The chemical problem at this site is its mixed surface. Acidic side chains, aromatic rings and glycine-rich loops lie close together, so a binder has to accommodate charge, nonpolar surface and backbone polar groups within one footprint. The target is a sialidase family protein from an unclassified Chryseobacterium, possibly a single domain of it, and the binder is a 123-residue nanobody. Nothing here is measured: all structures and binding effects are computational predictions.

Target sequence: MYSVDFYDDHFGIAAGGDYTKQEANVNNIATTHDGGETWQIQASGQNAGYTTCVKIKPGSKGKEIIAVGDRHISYSSDFGKTWKKISDEKGFFVCEWADASTVVFAGNSRIAVLKLKF

Starting nanobody: QVQLVETGGGLVQAGGSLRLSCVASGGTSNIIKMGWFRQAPGKERDFVAGIISSDGRTYYQDSVKGRFTISRDNAKNTVYLQMNSLKPEDTAVYYCKAIVRGPGDPFSSYAVWGRGTLVTVSS

Numbering runs sequentially along each chain and follows no antibody scheme. Every substitution is in the binder, and each step is compared with the baseline, the best design up to that point.

## Step 1: positions 52 and 54

It seems that p.Ile52Gly with p.Ser54Leu, both in CDR2, is inconsequential for predicted binding. Gly52 gives up the packing of Ile52 against target Phe6, and binder Lys33 loses touch with target Gly35. Leu54, however, rests against target Val4, which serine only grazes. One nonpolar contact may be paying for another, though the pair cannot be separated. The starting design remains the baseline.

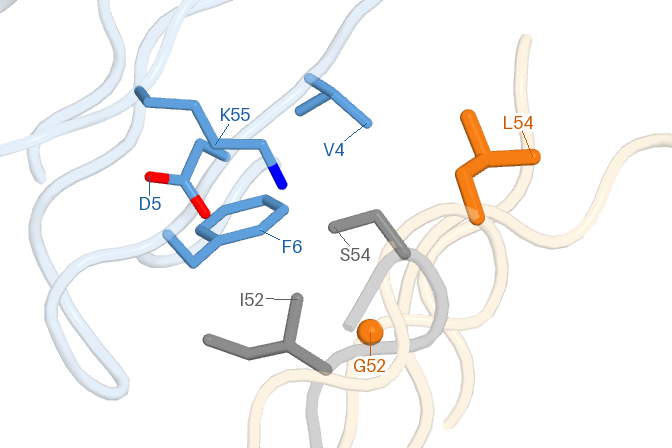
The p.Ile52Gly and p.Ser54Leu sites near target Val4, Asp5, Phe6 and Lys55, with old side chains gray, new ones orange and target residues blue. The close-ups each come from a single predicted structure, whose polar contacts are dashed; the text goes by what most predictions agree on, which may be fewer bonds.

## Step 2: positions 57 and 106

Relative to the baseline, p.Arg57Lys with p.Pro106Trp gives a better predicted binder. In CDR2, Lys57 keeps arginine's hydrogen bond to the backbone of target Phe6, but lacks the salt bridge to target Asp5 in this model. In CDR3, Pro106 has no stable contact, whereas Trp106 lies against target Ile41. Added nonpolar burial is a plausible explanation, although this step isolates neither substitution. Both are carried forward.

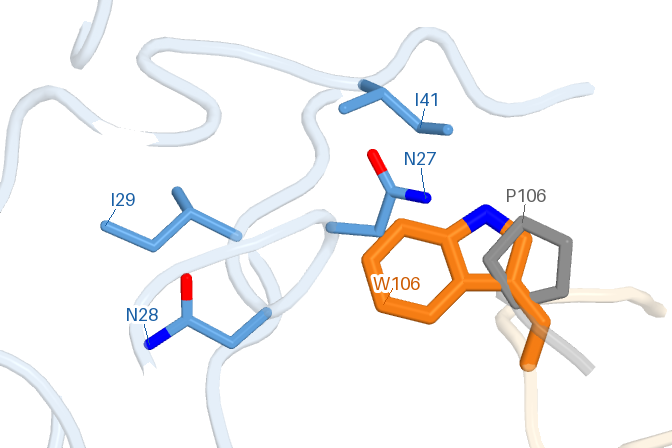
The p.Pro106Trp site beside target Asn27, Asn28, Ile29 and Ile41.

## Step 3: position 97

With p.Lys97Asn in CDR3, predicted affinity falls sharply. Lys97 forms a salt bridge with target Glu37, while the shorter, neutral asparagine finds no lasting partner. The bridge between binder Lys33 and target Asp9 disappears as well. Since this is a lone substitution, it suggests that Lys97 both pairs with an acidic loop and helps hold the neighboring interface in place. Lys97 stays.

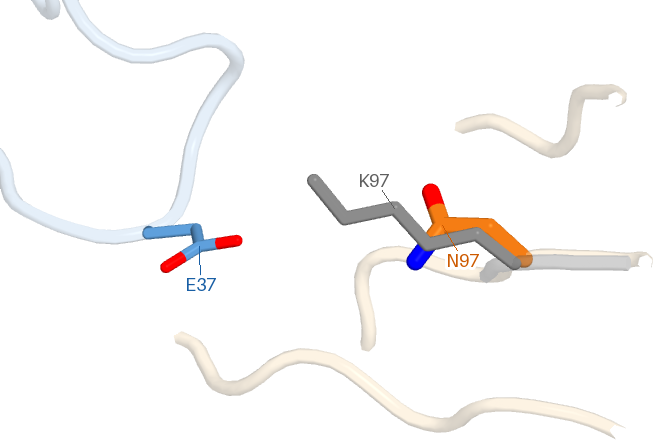
The p.Lys97Asn site opposite target Glu37.

## Step 4: position 101

On this target, p.Arg101Trp in CDR3 is a probable improvement in modelled binding. Arginine merely brushes target Tyr2, whereas tryptophan settles against target Ala14 and Trp39. Binder Ser109 also gains a hydrogen bond to the backbone of target Glu37. A broad ring appears to suit this nonpolar patch better than a flexible, charged side chain. Trp101 joins the baseline.

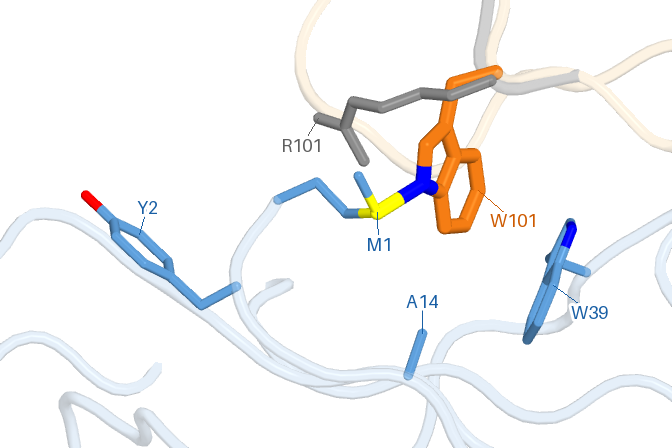
The p.Arg101Trp site with target Met1, Tyr2, Ala14 and Trp39.

## Step 5: positions 55 and 109

The combination of p.Asp55Met in CDR2 and p.Ser109Arg in CDR3 badly hurts predicted binding. In the baseline, Asp55 pairs with target Lys55 while sitting near the like charge of target Asp5. Ser109 hydrogen-bonds to target Trp39 and the backbone of target Gly36 and Glu37. The variant cannot be placed on the target reliably, so its contacts are unknown. Arginine may be too large for the serine's niche, but methionine could also contribute. Neither is kept.

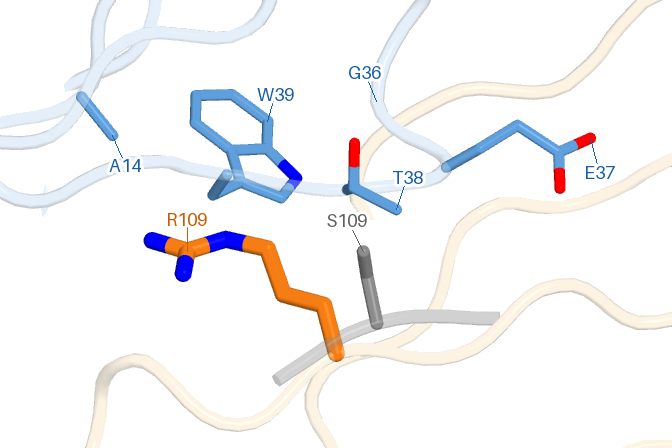
The p.Ser109Arg site with target Ala14, Gly36, Glu37, Thr38 and Trp39.

## Step 6: positions 55 and 57

The binder bearing p.Asp55Ile and p.Lys57Gln is expected to hold the target far less well than the baseline. In the current baseline model, Lys57 reaches target Asp5 as well as the Phe6 backbone, and Asp55 pairs with target Lys55. Both neutral replacements make only glancing contact. A new hydrogen bond from binder Lys33 to the backbone of target Asp9 evidently does not compensate. Removing the CDR2 salt bridges together is the likely cost, and the baseline stands.

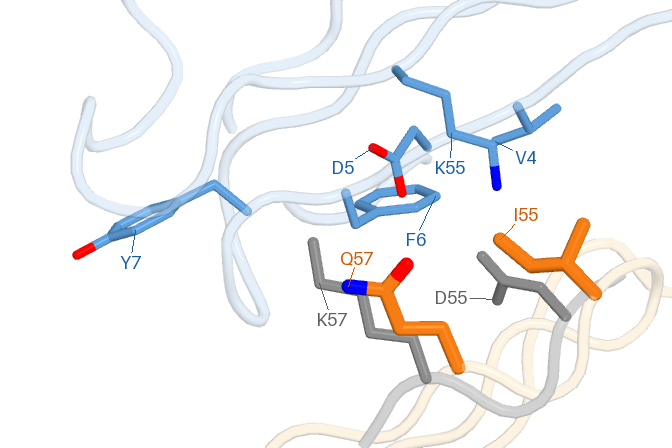
The p.Asp55Ile and p.Lys57Gln sites facing target Val4, Asp5, Phe6, Tyr7 and Lys55.

## Step 7: positions 59 and 107

Placed in the baseline, p.Tyr59Asn with p.Phe107Leu seems unfavorable to predicted binding. In CDR2, Tyr59 covers target Asp8 and Asp9, but asparagine reaches only Asp8. In CDR3, Leu107 retains target Ala30, Trp39 and Ile41 while losing phenylalanine's contacts with Ala14, Asn28 and Ile29. Binder Trp101 also leaves target Ala14. Coverage shrinks at both sites, so either could be responsible. Both are discarded.

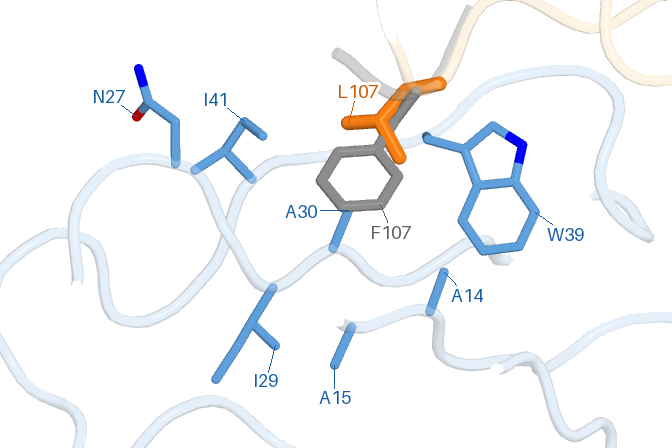
The p.Phe107Leu site among target Ala14, Ala15, Asn27, Ile29, Ala30, Trp39 and Ile41.

## Step 8: position 54

Compared with the baseline, p.Ser54Asp gives an equivalent predicted binder. Serine grazes target Val4, and aspartate similarly skims Ser3 and Val4. Farther away, binder Trp106 gains contact with target Gly17, and the Phe107 backbone hydrogen-bonds to target Tyr2, without evident benefit. Position 54 probably lies at the rim, where a charge can stay solvated. Ser54 remains for now.

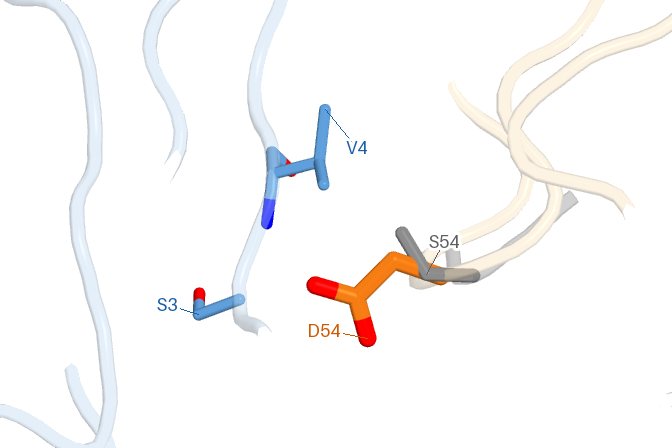
The p.Ser54Asp site next to target Ser3 and Val4.

## Step 9: positions 107 and 109

With p.Phe107Glu and p.Ser109Tyr, computed affinity drops steeply. Glutamate holds none of phenylalanine's contacts, as might be expected of a carboxylate offered a largely nonpolar patch. Tyr109 leans on target Trp39 but forfeits the serine's hydrogen bonds, and binder Trp101 loses that same target ring. Binder Trp106 picks up target Ala14, Ala30 and the Asn27 backbone, which suggests a rearranged loop. Either substitution could drive the loss, and neither is retained.

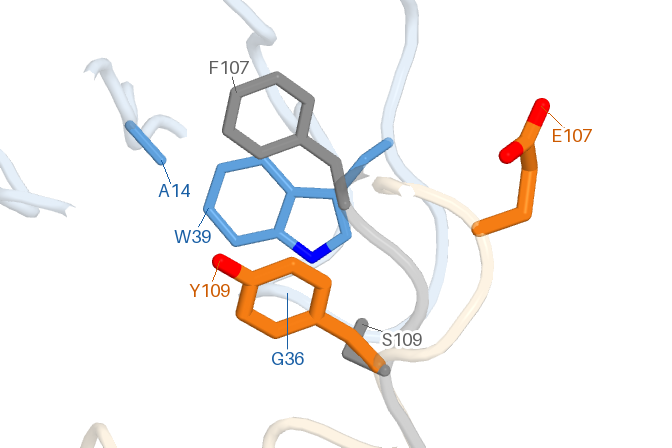
The p.Phe107Glu and p.Ser109Tyr sites near target Ala14, Gly36 and Trp39, with the old binder overlaid on the new pose.

## Step 10: positions 55 and 59

Together, p.Asp55Gly and p.Tyr59His are a probable wash for modelled binding. Glycine removes both the attraction to target Lys55 and the repulsion from target Asp5. His59 lies along target Phe6, Tyr7 and Asp8 instead of Asp8 and Asp9, and hydrogen-bonds to the backbone of Phe6 and Tyr7. Binder Lys33 adds a bond to the backbone of target Asp9. The Asp55 salt bridge therefore looks dispensable, at least alongside histidine. The baseline is unchanged.

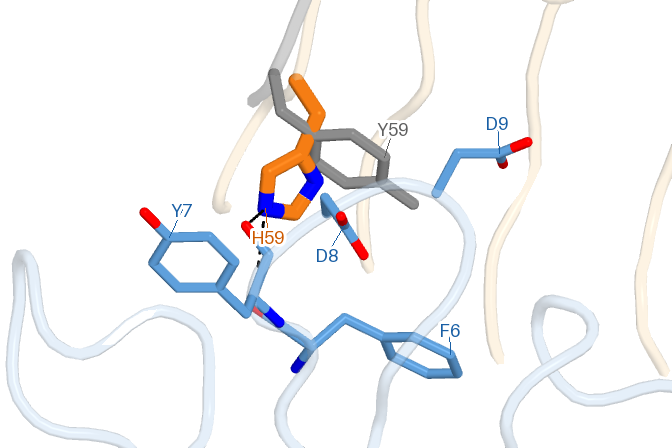
The p.Tyr59His site along target Phe6, Tyr7, Asp8 and Asp9.

## Step 11: positions 54 and 107

The change to p.Ser54Ile and p.Phe107Pro helps predicted binding. Ile54 remains peripheral, lightly touching target Tyr2, Ser3 and Val4. Pro107 keeps target Ala30, Trp39 and Ile41 but releases Ala14, Asn28 and Ile29. Neighboring binder Trp106 now spreads onto target Ala14, Gly17 and Ile29.

Leucine in step 7 keeps the same contacts as proline, so those alone do not explain the gain. Proline may shape the loop so that tryptophan fills the vacated space, although a contribution from Ile54 cannot be excluded. Both enter the baseline.

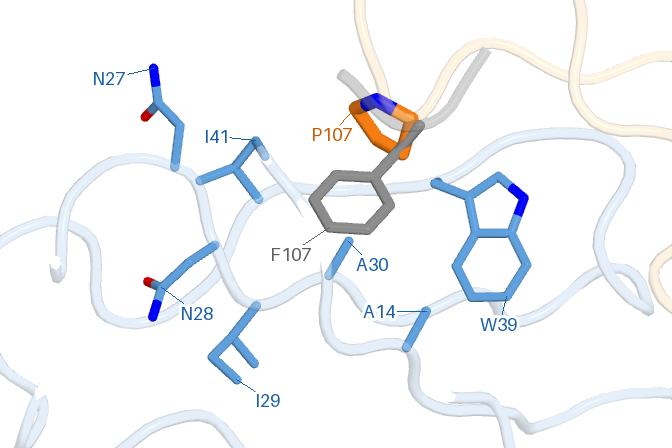
The p.Phe107Pro site with target Ala14, Asn27, Asn28, Ile29, Ala30, Trp39 and Ile41.

## Step 12: position 106

The binder carrying p.Trp106Pro is predicted to stick far less well than the baseline. Trp106 by now spans target Tyr2, Ala14 through Gly17, Asn27 through Ala30, and Ile41. Proline only skims Asn27 and Ile41. Binder Pro107 also slips from target Ala30, Trp39 and Ile41 toward Tyr2. This lone reversion shows how heavily the modelled interface depends on Trp106, probably as an anchor for the loop. Tryptophan stays.

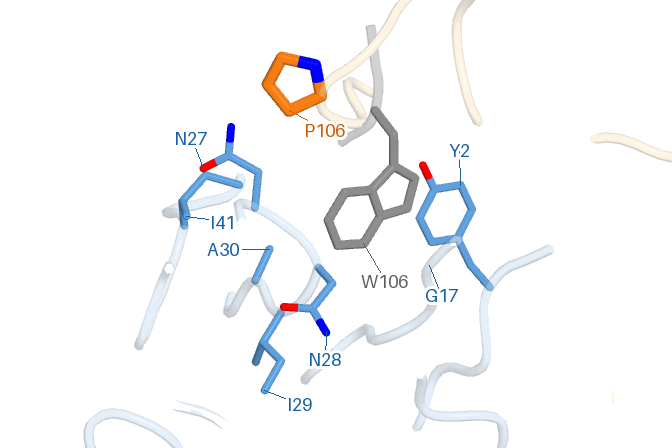
The p.Trp106Pro site amid target Tyr2, Gly17, Asn27, Asn28, Ile29, Ala30 and Ile41.

## Step 13: positions 59 and 107

It appears that p.Tyr59Asn with p.Pro107Met is strongly unfavorable to predicted binding. Asn59 again touches only target Asp8, giving up Phe6 and Asp9. Met107 keeps target Ala30 and Ile41 but loses Trp39, while binder Trp106 withdraws from target Ala15, Gly16 and Gly17. That fits the idea that proline positions its neighbor. However, Asn59 appears both here and in step 7, and may account for part of each loss. The baseline holds.

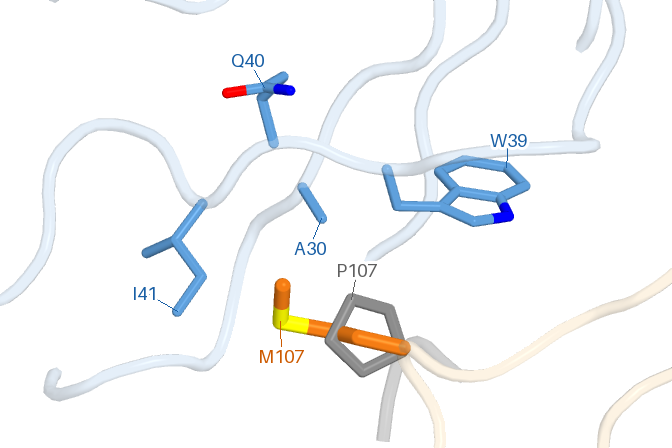
The p.Pro107Met site beside target Ala30, Trp39, Gln40 and Ile41.

## Step 14: position 59

Against the baseline, p.Tyr59Phe yields an equivalent binder in the predictions. Tyrosine lies on target Phe6, Asp8 and Asp9, and phenylalanine on Phe6, Tyr7 and Asp8. The hydroxyl thus seems unnecessary. Taken with the histidine and asparagine variants, this suggests that a flat ring is the useful feature. Tyr59 is retained.

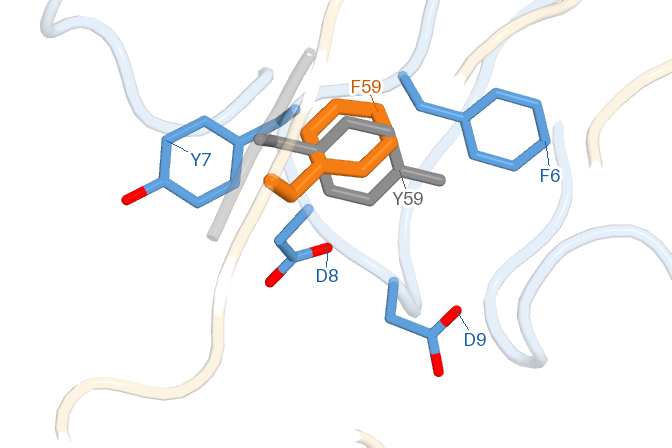
The p.Tyr59Phe site along target Phe6, Tyr7, Asp8 and Asp9.

## Step 15: positions 99 and 106

With p.Ile99Tyr and p.Trp106Leu in CDR3, expected affinity is much lower. Tyr99 adds target Gly35 to isoleucine's contacts with Gly36 and Glu37. Around it, binder Lys33 loses target Gly35, and binder Ser109 and Ala111 lose target Glu37. Leu106 touches only Asn27 out of tryptophan's broad footprint. Step 12 makes the missing tryptophan a likely cause, though tyrosine may also crowd its neighbors. Neither is adopted.

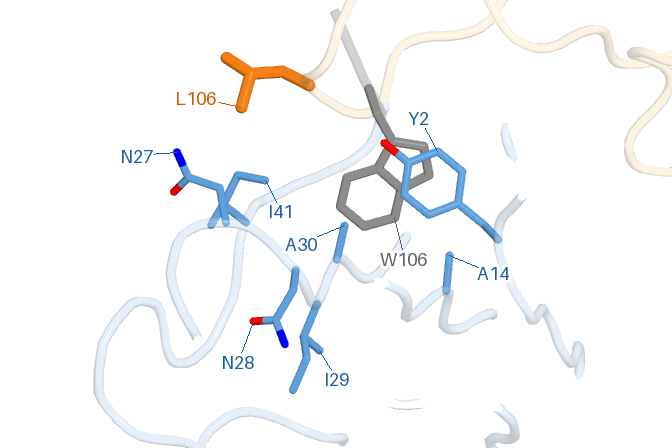
The p.Trp106Leu site with target Tyr2, Ala14, Asn27, Asn28, Ile29, Ala30 and Ile41.

## Step 16: positions 54 and 107

Combining p.Ile54Leu and p.Pro107Gln is a probable impairment of modelled binding. Leu54 skims the same target residues as isoleucine. Gln107 hydrogen-bonds to the backbone of target Asn27 and keeps Ile41, but leaves Ala30 and Trp39. Binder Trp106 also loses target Gly16, Gly17 and Ile41. The contacts point toward position 107, where a new polar bond seems a poor exchange for packing, although the pair is not separated. Both are dropped.

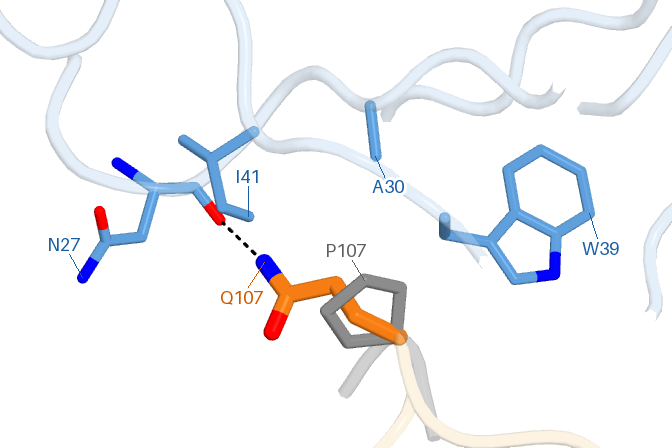
The p.Pro107Gln site near target Asn27, Ala30, Trp39 and Ile41.

## The resulting design

The best design is the baseline from step 11, carrying p.Ser54Ile, p.Arg57Lys, p.Arg101Trp, p.Pro106Trp and p.Phe107Pro. It is predicted to bind far better than the starting nanobody, and its interface is modelled with confidence.

Final sequence: QVQLVETGGGLVQAGGSLRLSCVASGGTSNIIKMGWFRQAPGKERDFVAGIISIDGKTYYQDSVKGRFTISRDNAKNTVYLQMNSLKPEDTAVYYCKAIVWGPGDWPSSYAVWGRGTLVTVSS

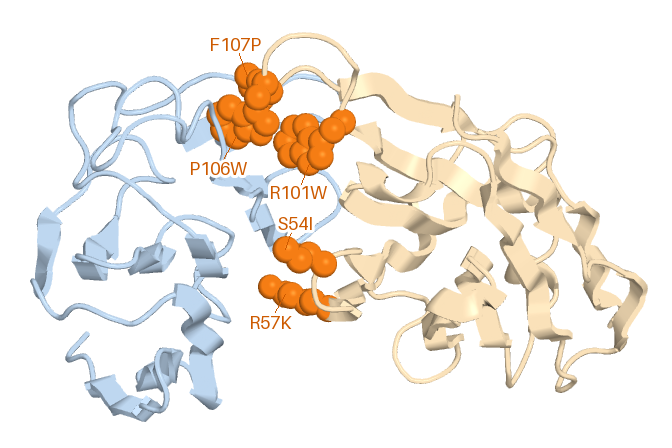
The whole final complex, with the target pale blue, the binder pale orange and side chains that differ from the start as orange spheres.

## What this target wants

The predictions favor large aromatic side chains in CDR3. Binder Trp106 covers the target surface from Ala14 to Gly17 and Asn27 to Ala30, while Trp101 lies on target Tyr2, Ala14 and Trp39. Each is supported by a lone substitution. Compact Pro107 accompanies the fullest seating of Trp106, although its benefit is never isolated.

They also favor positive charge opposite the target's acids: binder Lys97 against Glu37 most clearly, with Lys33 against Asp9 and Lys57 against Asp5 also present in the best design. A small hydrogen-bonding residue such as serine appears to suit binder position 109, and a ring suits position 59. Position 54 is permissive, and Asp55 can give way to glycine alongside His59.

The predictions argue against shrinking Trp106 or replacing Lys97 with a short, neutral residue. On the weaker evidence of paired substitutions, they also disfavor bulk at 109, charged or polar side chains at 107, asparagine at 59, and neutralizing positions 55 and 57 together.